Scientist: A lysine on one of the target's strands stands out at this site, holding the nanobody's CDR3 loop through a salt bridge and hydrogen bonds. The target is a bacterial VOC family protein: MTKSDELDVIHHAAIPVTDVAASVIWYQQHFRCVVAYQDATWALLKFANVSLALVTPGQHPPHLGVLHEHAEQFGALTTHRDKTRSIYVPDPDGNQIEIMDTQSVKR

The starting nanobody is: EVQLVESGGGLVQPGGSLTLSCAASGSTVSSLVMAWYRQAPGKKRELVAGISINGGTNYMDSVKGRFTISRDNAKNSVYLQMNSLRAEDTAVYYCAADEFPGYGNWDYWGQGTLVTVSS

Predicted starting complex, target first:
Amino acid sequence: MTKSDELDVIHHAAIPVTDVAASVIWYQQHFRCVVAYQDATWALLKFANVSLALVTPGQHPPHLGVLHEHAEQFGALTTHRDKTRSIYVPDPDGNQIEIMDTQSVKR
Amino acid sequence: EVQLVESGGGLVQPGGSLTLSCAASGSTVSSLVMAWYRQAPGKKRELVAGISINGGTNYMDSVKGRFTISRDNAKNSVYLQMNSLRAEDTAVYYCAADEFPGYGNWDYWGQGTLVTVSS
């Protein structure tokens, strides 16, 4: 794990889907992944290197989650139910990037 | 720190059954995403089954219908019920866990329990 400390970490990606349950079935049929969580509006799939969230866009914004040692430099952080702290910022093309406070993420 | 200890491995004849247990300490299994992996001699370690934080399960194709993963919060343990065992199921079985939301690779691994399926 020491070599990963020289580069920043993409923590997860969230991509839009229309039917969460159907999409989970499709991913499990094609890829070796573990369902970490699933409800009607989103699911989280654990892969070897990153996690993939499947989201309904009206309930949860598609985005890329990135760990940052100084997430607060991007603005005021929001504290979520699981105590993680992050802020969403657009990249130059409008893709949503969730800048996550590394210290607030479990481990 | 989360610690995982597997048990229940042994020698069994083809067609037989075994129940593997993974006892957790340092956290509650209700807050853990968990999976079973196995590694046969000379092979790469492979995912066998997983269980999500809210109870959903998934299995590799070759074990579907034969293996069942389950969680017992009262005993702080996860189980793998293995039925209709085949020689190909011979491996060291490991449980793995992450605290939810469980992003990235598995943080915690057990030491493994050996399952031998032989006549």

How do they meet?

Colleague: The structures are generated by a model, and the effects on binding are predicted from them rather than measured. Numbering runs sequentially along each chain. That lysine, target Lys46, pairs with binder Asp98, lies against binder Trp106 and hydrogen-bonds to the backbone of binder Gly104 and Asn105. Meanwhile, CDR2 runs alongside target Cys33 through Gln38. This design is our reference until a mutant beats it.

Scientist: What happens with binder glycine 50 to lysine and tyrosine 108 to phenylalanine?

Colleague: Predicted affinity falls. Gly50 in CDR2 only grazes target Val34, and Tyr108 in CDR3 has no consistent contact. A long, charged lysine may not fit where glycine sits, but the mutant has no reliable pose, and either mutation could be responsible.

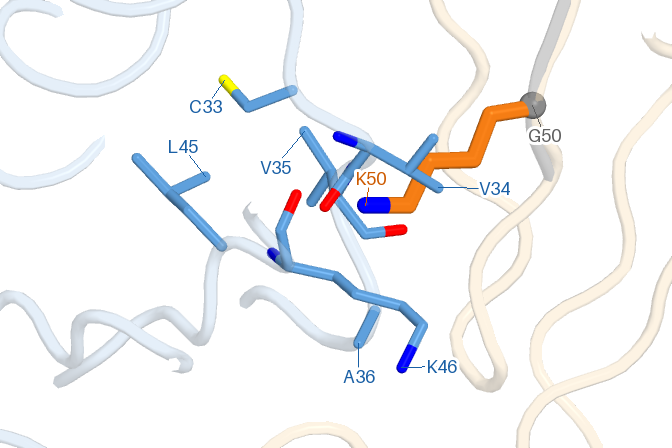
Glycine 50 to lysine, overlaid on the reference pose near target Val34 and Lys46, with the old side chain gray, the new one orange and target residues blue. Here and below, any dashes link polar atoms that lie close in one sampled model; some don't hold up in repeat predictions, and the text doesn't count them.

Scientist: And valine 33 to leucine with asparagine 105 to methionine?

Colleague: That pair is predicted to impair binding. Binder Val33 in CDR1 rests on target Ala36, while binder Asn105 bonds to target Lys46 through its backbone. The new contacts are uncertain, though the larger leucine might crowd a close fit.

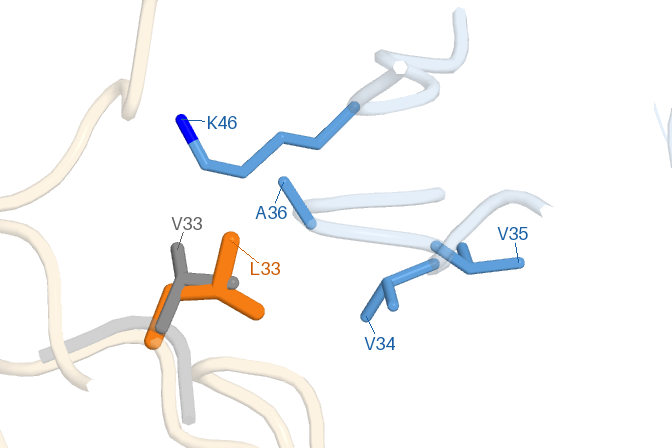
Valine 33 to leucine beside target Val34, Val35 and Ala36.

Scientist: Within CDR3, what about phenylalanine 100 to methionine and glycine 104 to alanine?

Colleague: This mutant is less likely to bind, by the model. Phe100 lies against target Tyr37 and Trp42, and the Gly104 backbone bonds to target Lys46 and Ser51. With no dependable pose, I can only suggest that losing the ring or adding a methyl group unsettles the loop.

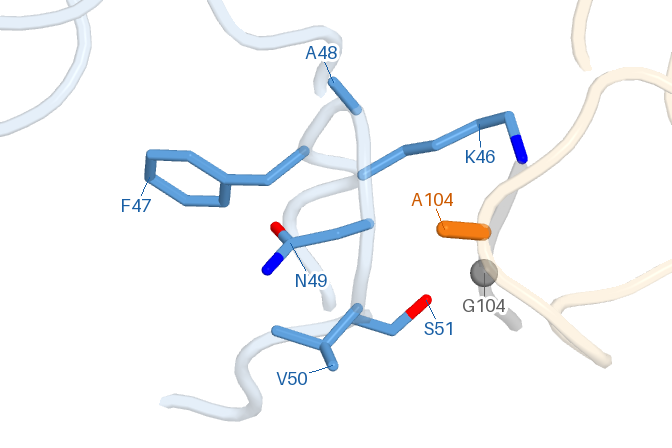
Glycine 104 to alanine near target Lys46, Ala48 and Ser51.

Scientist: What does asparagine 105 to aspartate do alone?

Colleague: Predicted affinity is essentially unchanged, so the reference stays. Both residues reach target Lys46 through the backbone, which may explain why the added negative charge makes little difference.

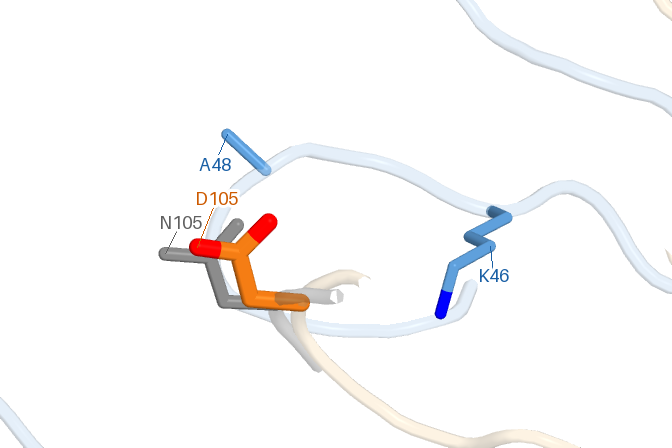
Asparagine 105 to aspartate beside target Lys46 and Ala48.

Scientist: Suppose we take phenylalanine 100 to tyrosine and tyrosine 103 to phenylalanine?

Colleague: Together they are predicted to improve binding, and this mutant becomes the reference. Binder position 100 keeps target Tyr37 and trades Trp42 for Ala36. Position 103 keeps target His11 but leaves His12, Leu44 and Ser51 for Val9, Leu67 and Arg107. Binder Asn105 also gains a backbone-to-backbone hydrogen bond with target Ala48. Moving a hydroxyl between rings seems to reseat the loop, though neither mutation can take sole credit.

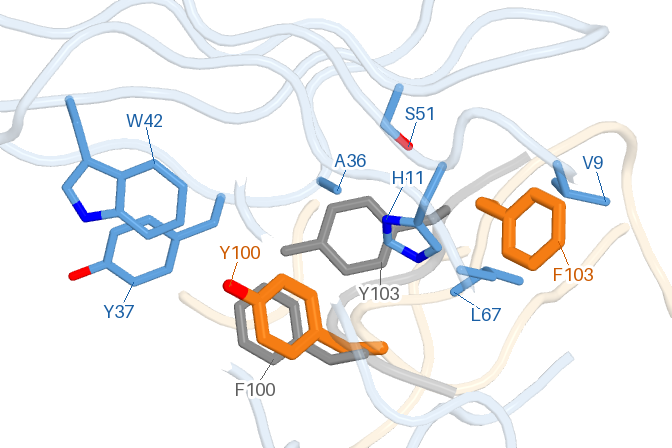
Phenylalanine 100 to tyrosine and tyrosine 103 to phenylalanine among target Val9, His11, Ala36, Tyr37 and Leu67.

Scientist: From there, how does glutamate 99 to tryptophan fare?

Colleague: Predicted affinity falls sharply. Glu99 in CDR3 touches target Lys106, a reasonable neighbour for an acid. Tryptophan removes the charge and adds bulk. Either could matter, but its placement is unresolved.

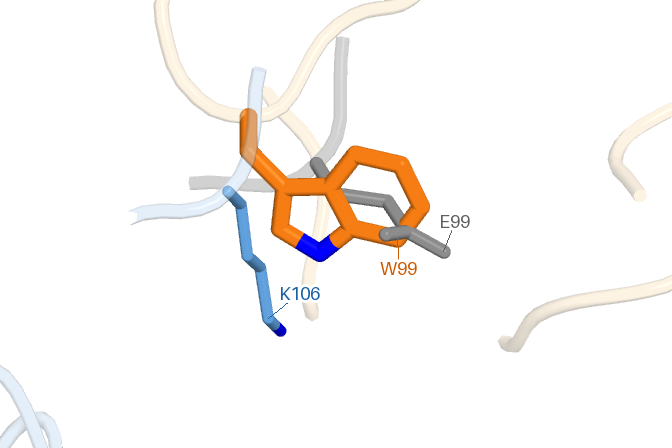
Glutamate 99 to tryptophan, overlaid on the reference pose by target Lys106.

Scientist: What about valine 33 to threonine with serine 52 to arginine?

Colleague: That is expected to be a much weaker binder. Val33 touches target Ala36, and Ser52 in CDR2 sits against target Val35 and Ala36. No trustworthy arrangement emerges. Arginine may be too large beside that strand, and threonine puts a hydroxyl into a nonpolar contact.

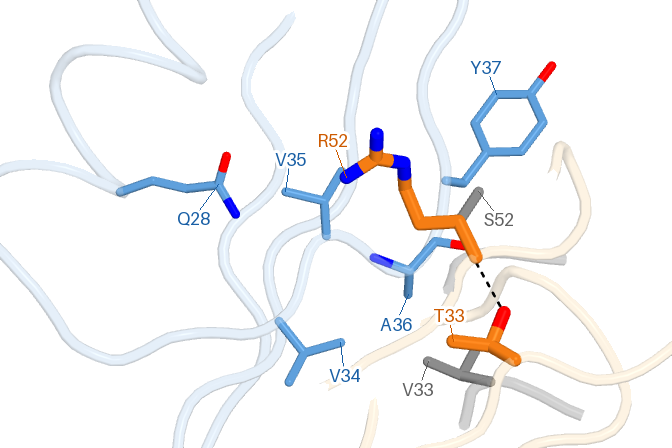
Serine 52 to arginine and valine 33 to threonine along target Val34 through Tyr37.

Scientist: And isoleucine 53 to valine with phenylalanine 103 to glutamine?

Colleague: They are predicted to weaken binding. Ile53 in CDR2 pairs its backbone with target Ala36 and leans on target Tyr37, while Phe103 meets target Val9, His11, Leu67 and Arg107. Both mutations reduce nonpolar surface, a plausible cost, although the resulting geometry is unclear.

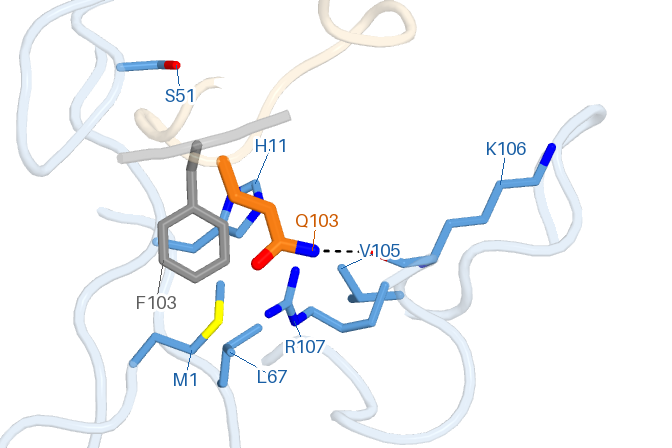
Phenylalanine 103 to glutamine near target His11, Leu67 and Arg107.

Scientist: What comes of serine 52 to glutamate and glutamate 99 to arginine?

Colleague: By the model, this mutant is far less likely to bind, and it finds no convincing pose. A larger, charged residue replaces serine against target Val35 and Ala36, and a positive charge replaces the acid near target Lys106. Crowding and repulsion are both possible.

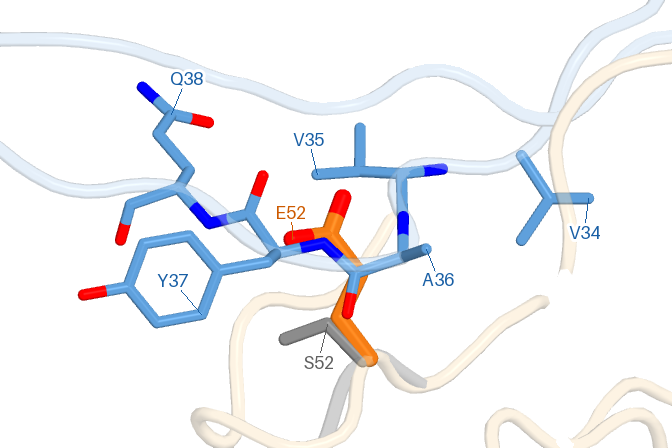
Serine 52 to glutamate, overlaid on the reference pose along target Val34 through Gln38.

Scientist: How about tyrosine 100 to lysine by itself?

Colleague: It is expected to be a weaker binder. The tyrosine ring covers target Ala36 and Tyr37. Lysine cannot be placed with confidence, but a flexible, charged chain is probably a poor substitute for that flat surface.

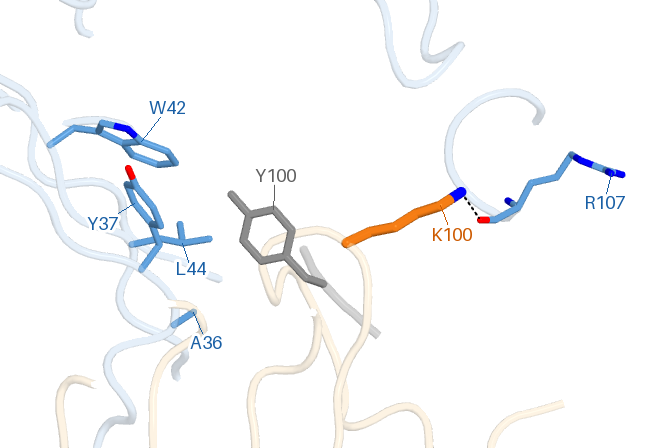
Tyrosine 100 to lysine near target Ala36, Tyr37 and Trp42.

Scientist: And phenylalanine 103 to leucine with tryptophan 106 to tyrosine?

Colleague: The pair is predicted to impair binding severely. Phe103 occupies the patch around target His11 and Leu67, and Trp106 spans target Val34 and Lys46. Smaller side chains may leave both surfaces poorly covered, though there is no firm structure to show it.

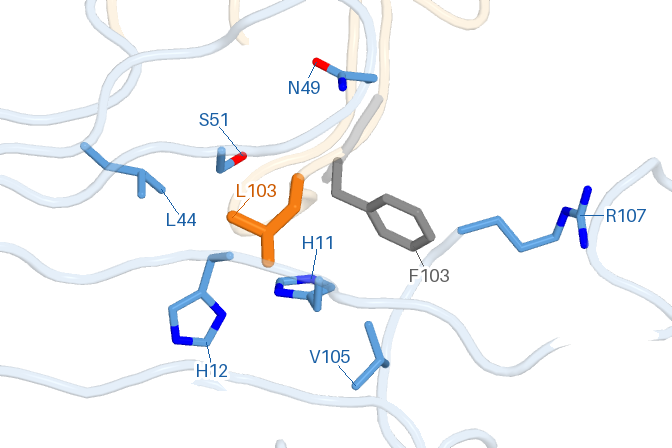
Phenylalanine 103 to leucine, overlaid on the reference pose near target His11, Ser51 and Arg107.

Scientist: What if it's phenylalanine 103 to histidine and asparagine 105 to valine?

Colleague: Predicted affinity drops steeply, and the new contacts are undetermined. Histidine is more polar than the ring it replaces beside target Val9 and Leu67. Valine branches close to the backbone and might disturb the hydrogen bond to target Ala48.

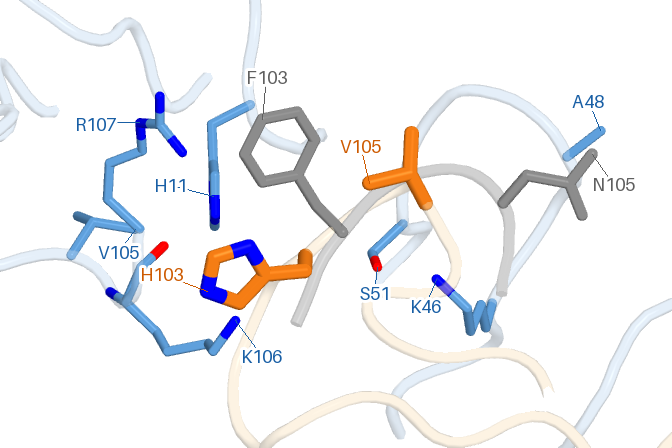
Phenylalanine 103 to histidine and asparagine 105 to valine near target His11, Lys46 and Ala48.

Scientist: How does asparagine 105 to glutamate do with tryptophan 106 to tyrosine?

Colleague: This is expected to be a far weaker binder. Asn105 touches and bonds to target Ala48, and Trp106 covers target Val34 and Lys46. Neither replacement is reliably positioned. Both mutants with Tyr106 fare badly, which hints that the larger ring matters, but each carries another mutation.

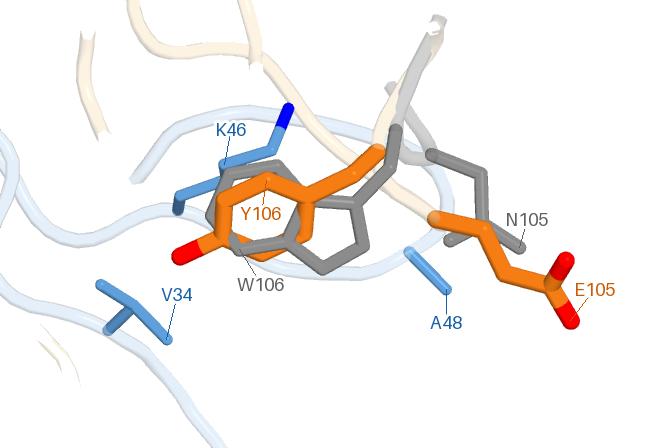
Asparagine 105 to glutamate and tryptophan 106 to tyrosine, overlaid on the reference pose by target Val34, Lys46 and Ala48.

Scientist: And glycine 104 to asparagine alone?

Colleague: It is predicted to weaken binding. The glycine backbone bonds to target Lys46, while asparagine's contacts remain uncertain. Glycine allows tight turns that other residues resist, so the loop may need that freedom or simply the space. The earlier alanine mutant fits this reading.

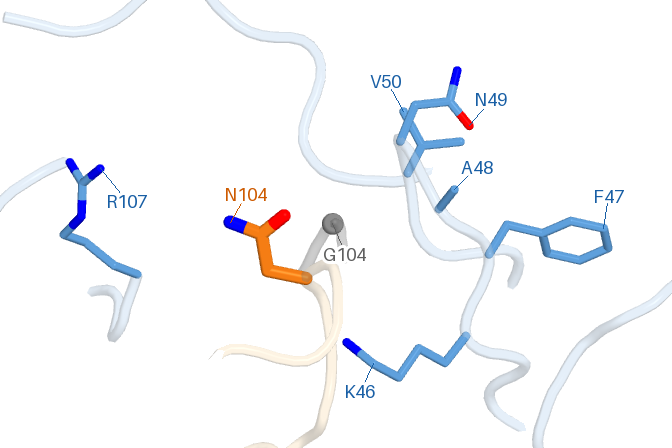
Glycine 104 to asparagine, overlaid on the reference pose near target Lys46 through Val50.

Scientist: What about glycine 56 to valine with asparagine 105 to aspartate?

Colleague: Predicted affinity rises sharply, and both mutations enter the reference. Gly56 in CDR2 has no lasting contact, whereas valine lies against target Val35 and Gln38. Asp105 keeps the backbone bond to target Ala48 but loses the packing there, and binder Asp98 loses its packing against target Lys46. Valine's added nonpolar surface is the likelier cause, since aspartate alone makes little difference in the starting design, but valine is never tested alone.

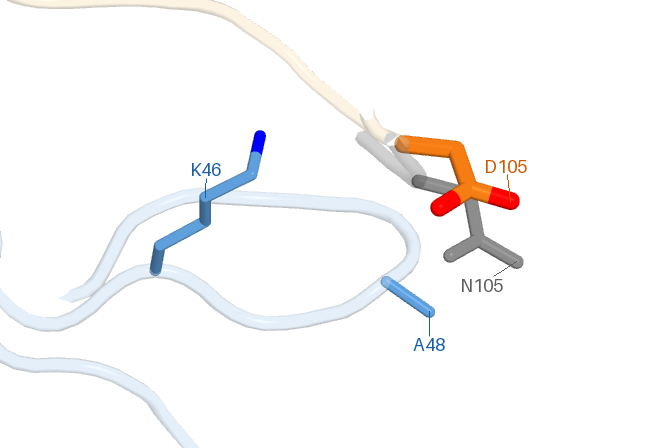
Asparagine 105 to aspartate with target Lys46 and Ala48.

Scientist: On that reference, what do serine 52 to threonine and phenylalanine 103 to leucine do?

Colleague: They make the nanobody much less likely to bind, by the model. Even an extra methyl group might crowd serine's place against target Val35 and Ala36, and leucine lacks the ring that meets target Val9, His11 and Leu67. Without a settled pose, both remain guesses.

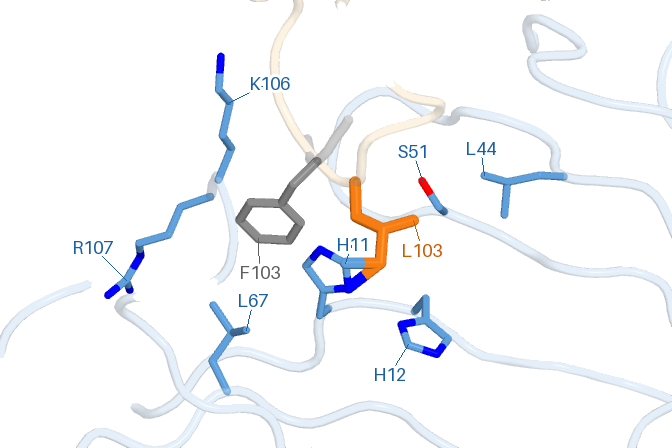
Phenylalanine 103 to leucine near target His11, Leu44 and Leu67.

Scientist: And serine 52 to methionine with glutamate 99 to lysine?

Colleague: These are predicted to weaken binding greatly, leaving no clear arrangement. Methionine may need more room than target Val35 and Ala36 allow, while lysine could be repelled by target Lys106, which the glutamate touches.

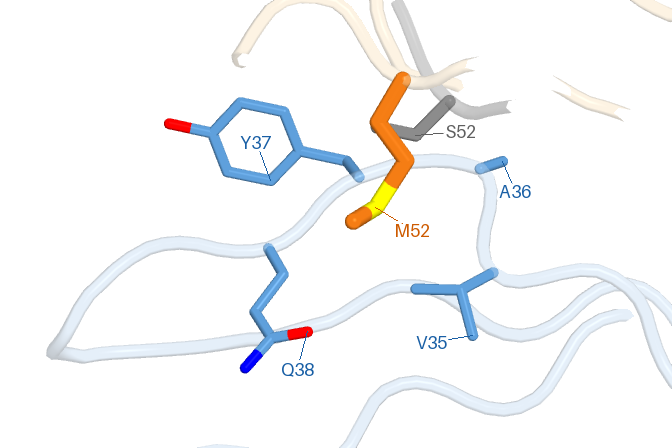
Serine 52 to methionine beside target Val35 through Gln38.

Scientist: What does phenylalanine 103 to tyrosine do here?

Colleague: It is predicted to strengthen binding, and the mutant becomes the reference. The ring keeps target Val9, His11 and Leu67 and adds target Val105 and Arg107, with a hydrogen bond from its backbone to that arginine. The wider contact may explain the gain. This restores the starting residue, now with mostly different neighbours, so a mutation carried along in a successful pair can be worth revisiting.

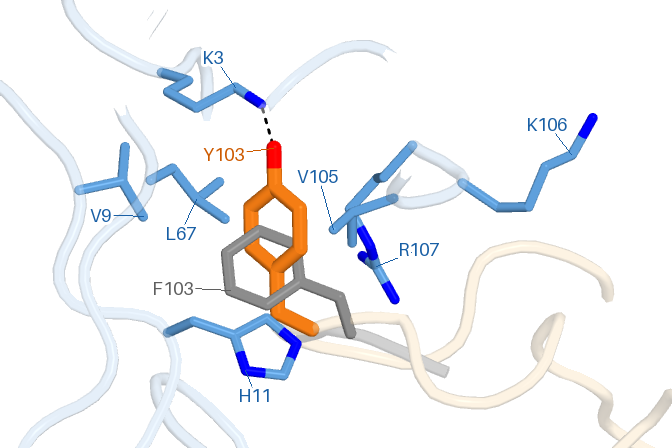
Phenylalanine 103 to tyrosine among target Val9, His11, Leu67, Val105 and Arg107.

Scientist: Which design is best overall?

Colleague: That last mutant: EVQLVESGGGLVQPGGSLTLSCAASGSTVSSLVMAWYRQAPGKKRELVAGISINGVTNYMDSVKGRFTISRDNAKNSVYLQMNSLRAEDTAVYYCAADEYPGYGDWDYWGQGTLVTVSS

Its net mutations are glycine 56 to valine, phenylalanine 100 to tyrosine and asparagine 105 to aspartate. It is expected to be a much stronger binder than the start, with moderate confidence in the modelled interface.

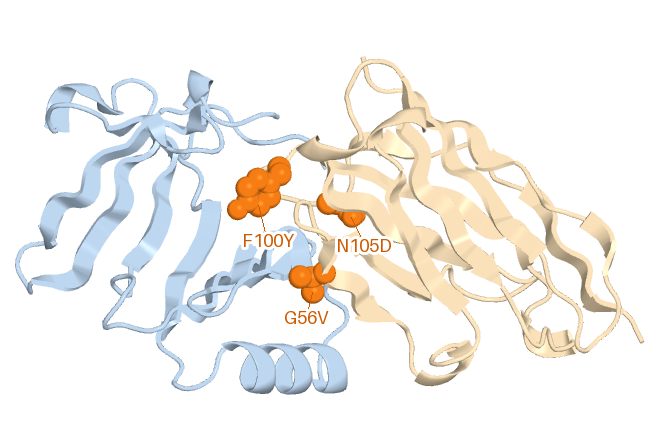
The final complex, with the target pale blue, the binder pale orange and side chains that differ from the start as orange spheres.

Scientist: So what does this target want from a binder?

Colleague: The predictions favor an aromatic CDR3: Tyr100 against target Ala36 and Tyr37, Tyr103 on the patch around target His11 and Leu67, and Trp106 across target Val34 and Lys46. Between those rings, they favor glycine at 104 and aspartate or asparagine at 105, whose backbones bond to target Lys46 and Ala48. Acids face the target's basic residues. Binder Asp98 and Asp107, neither of them varied, form salt bridges with target Lys46 and Arg107, and binder Glu99 touches target Lys106.

Along the target strand from Val34 to Gln38, the favored binder has compact Val33 and Ser52, backbone pairing through Ile53 and nonpolar contact from Val56.

The predictions argue against lysine at binder position 100, tryptophan at 99 and asparagine at 104. They also discourage larger residues at 50 or 52, positive charge at 99 and smaller side chains at 103 or 106, though those cautions rest on paired mutations.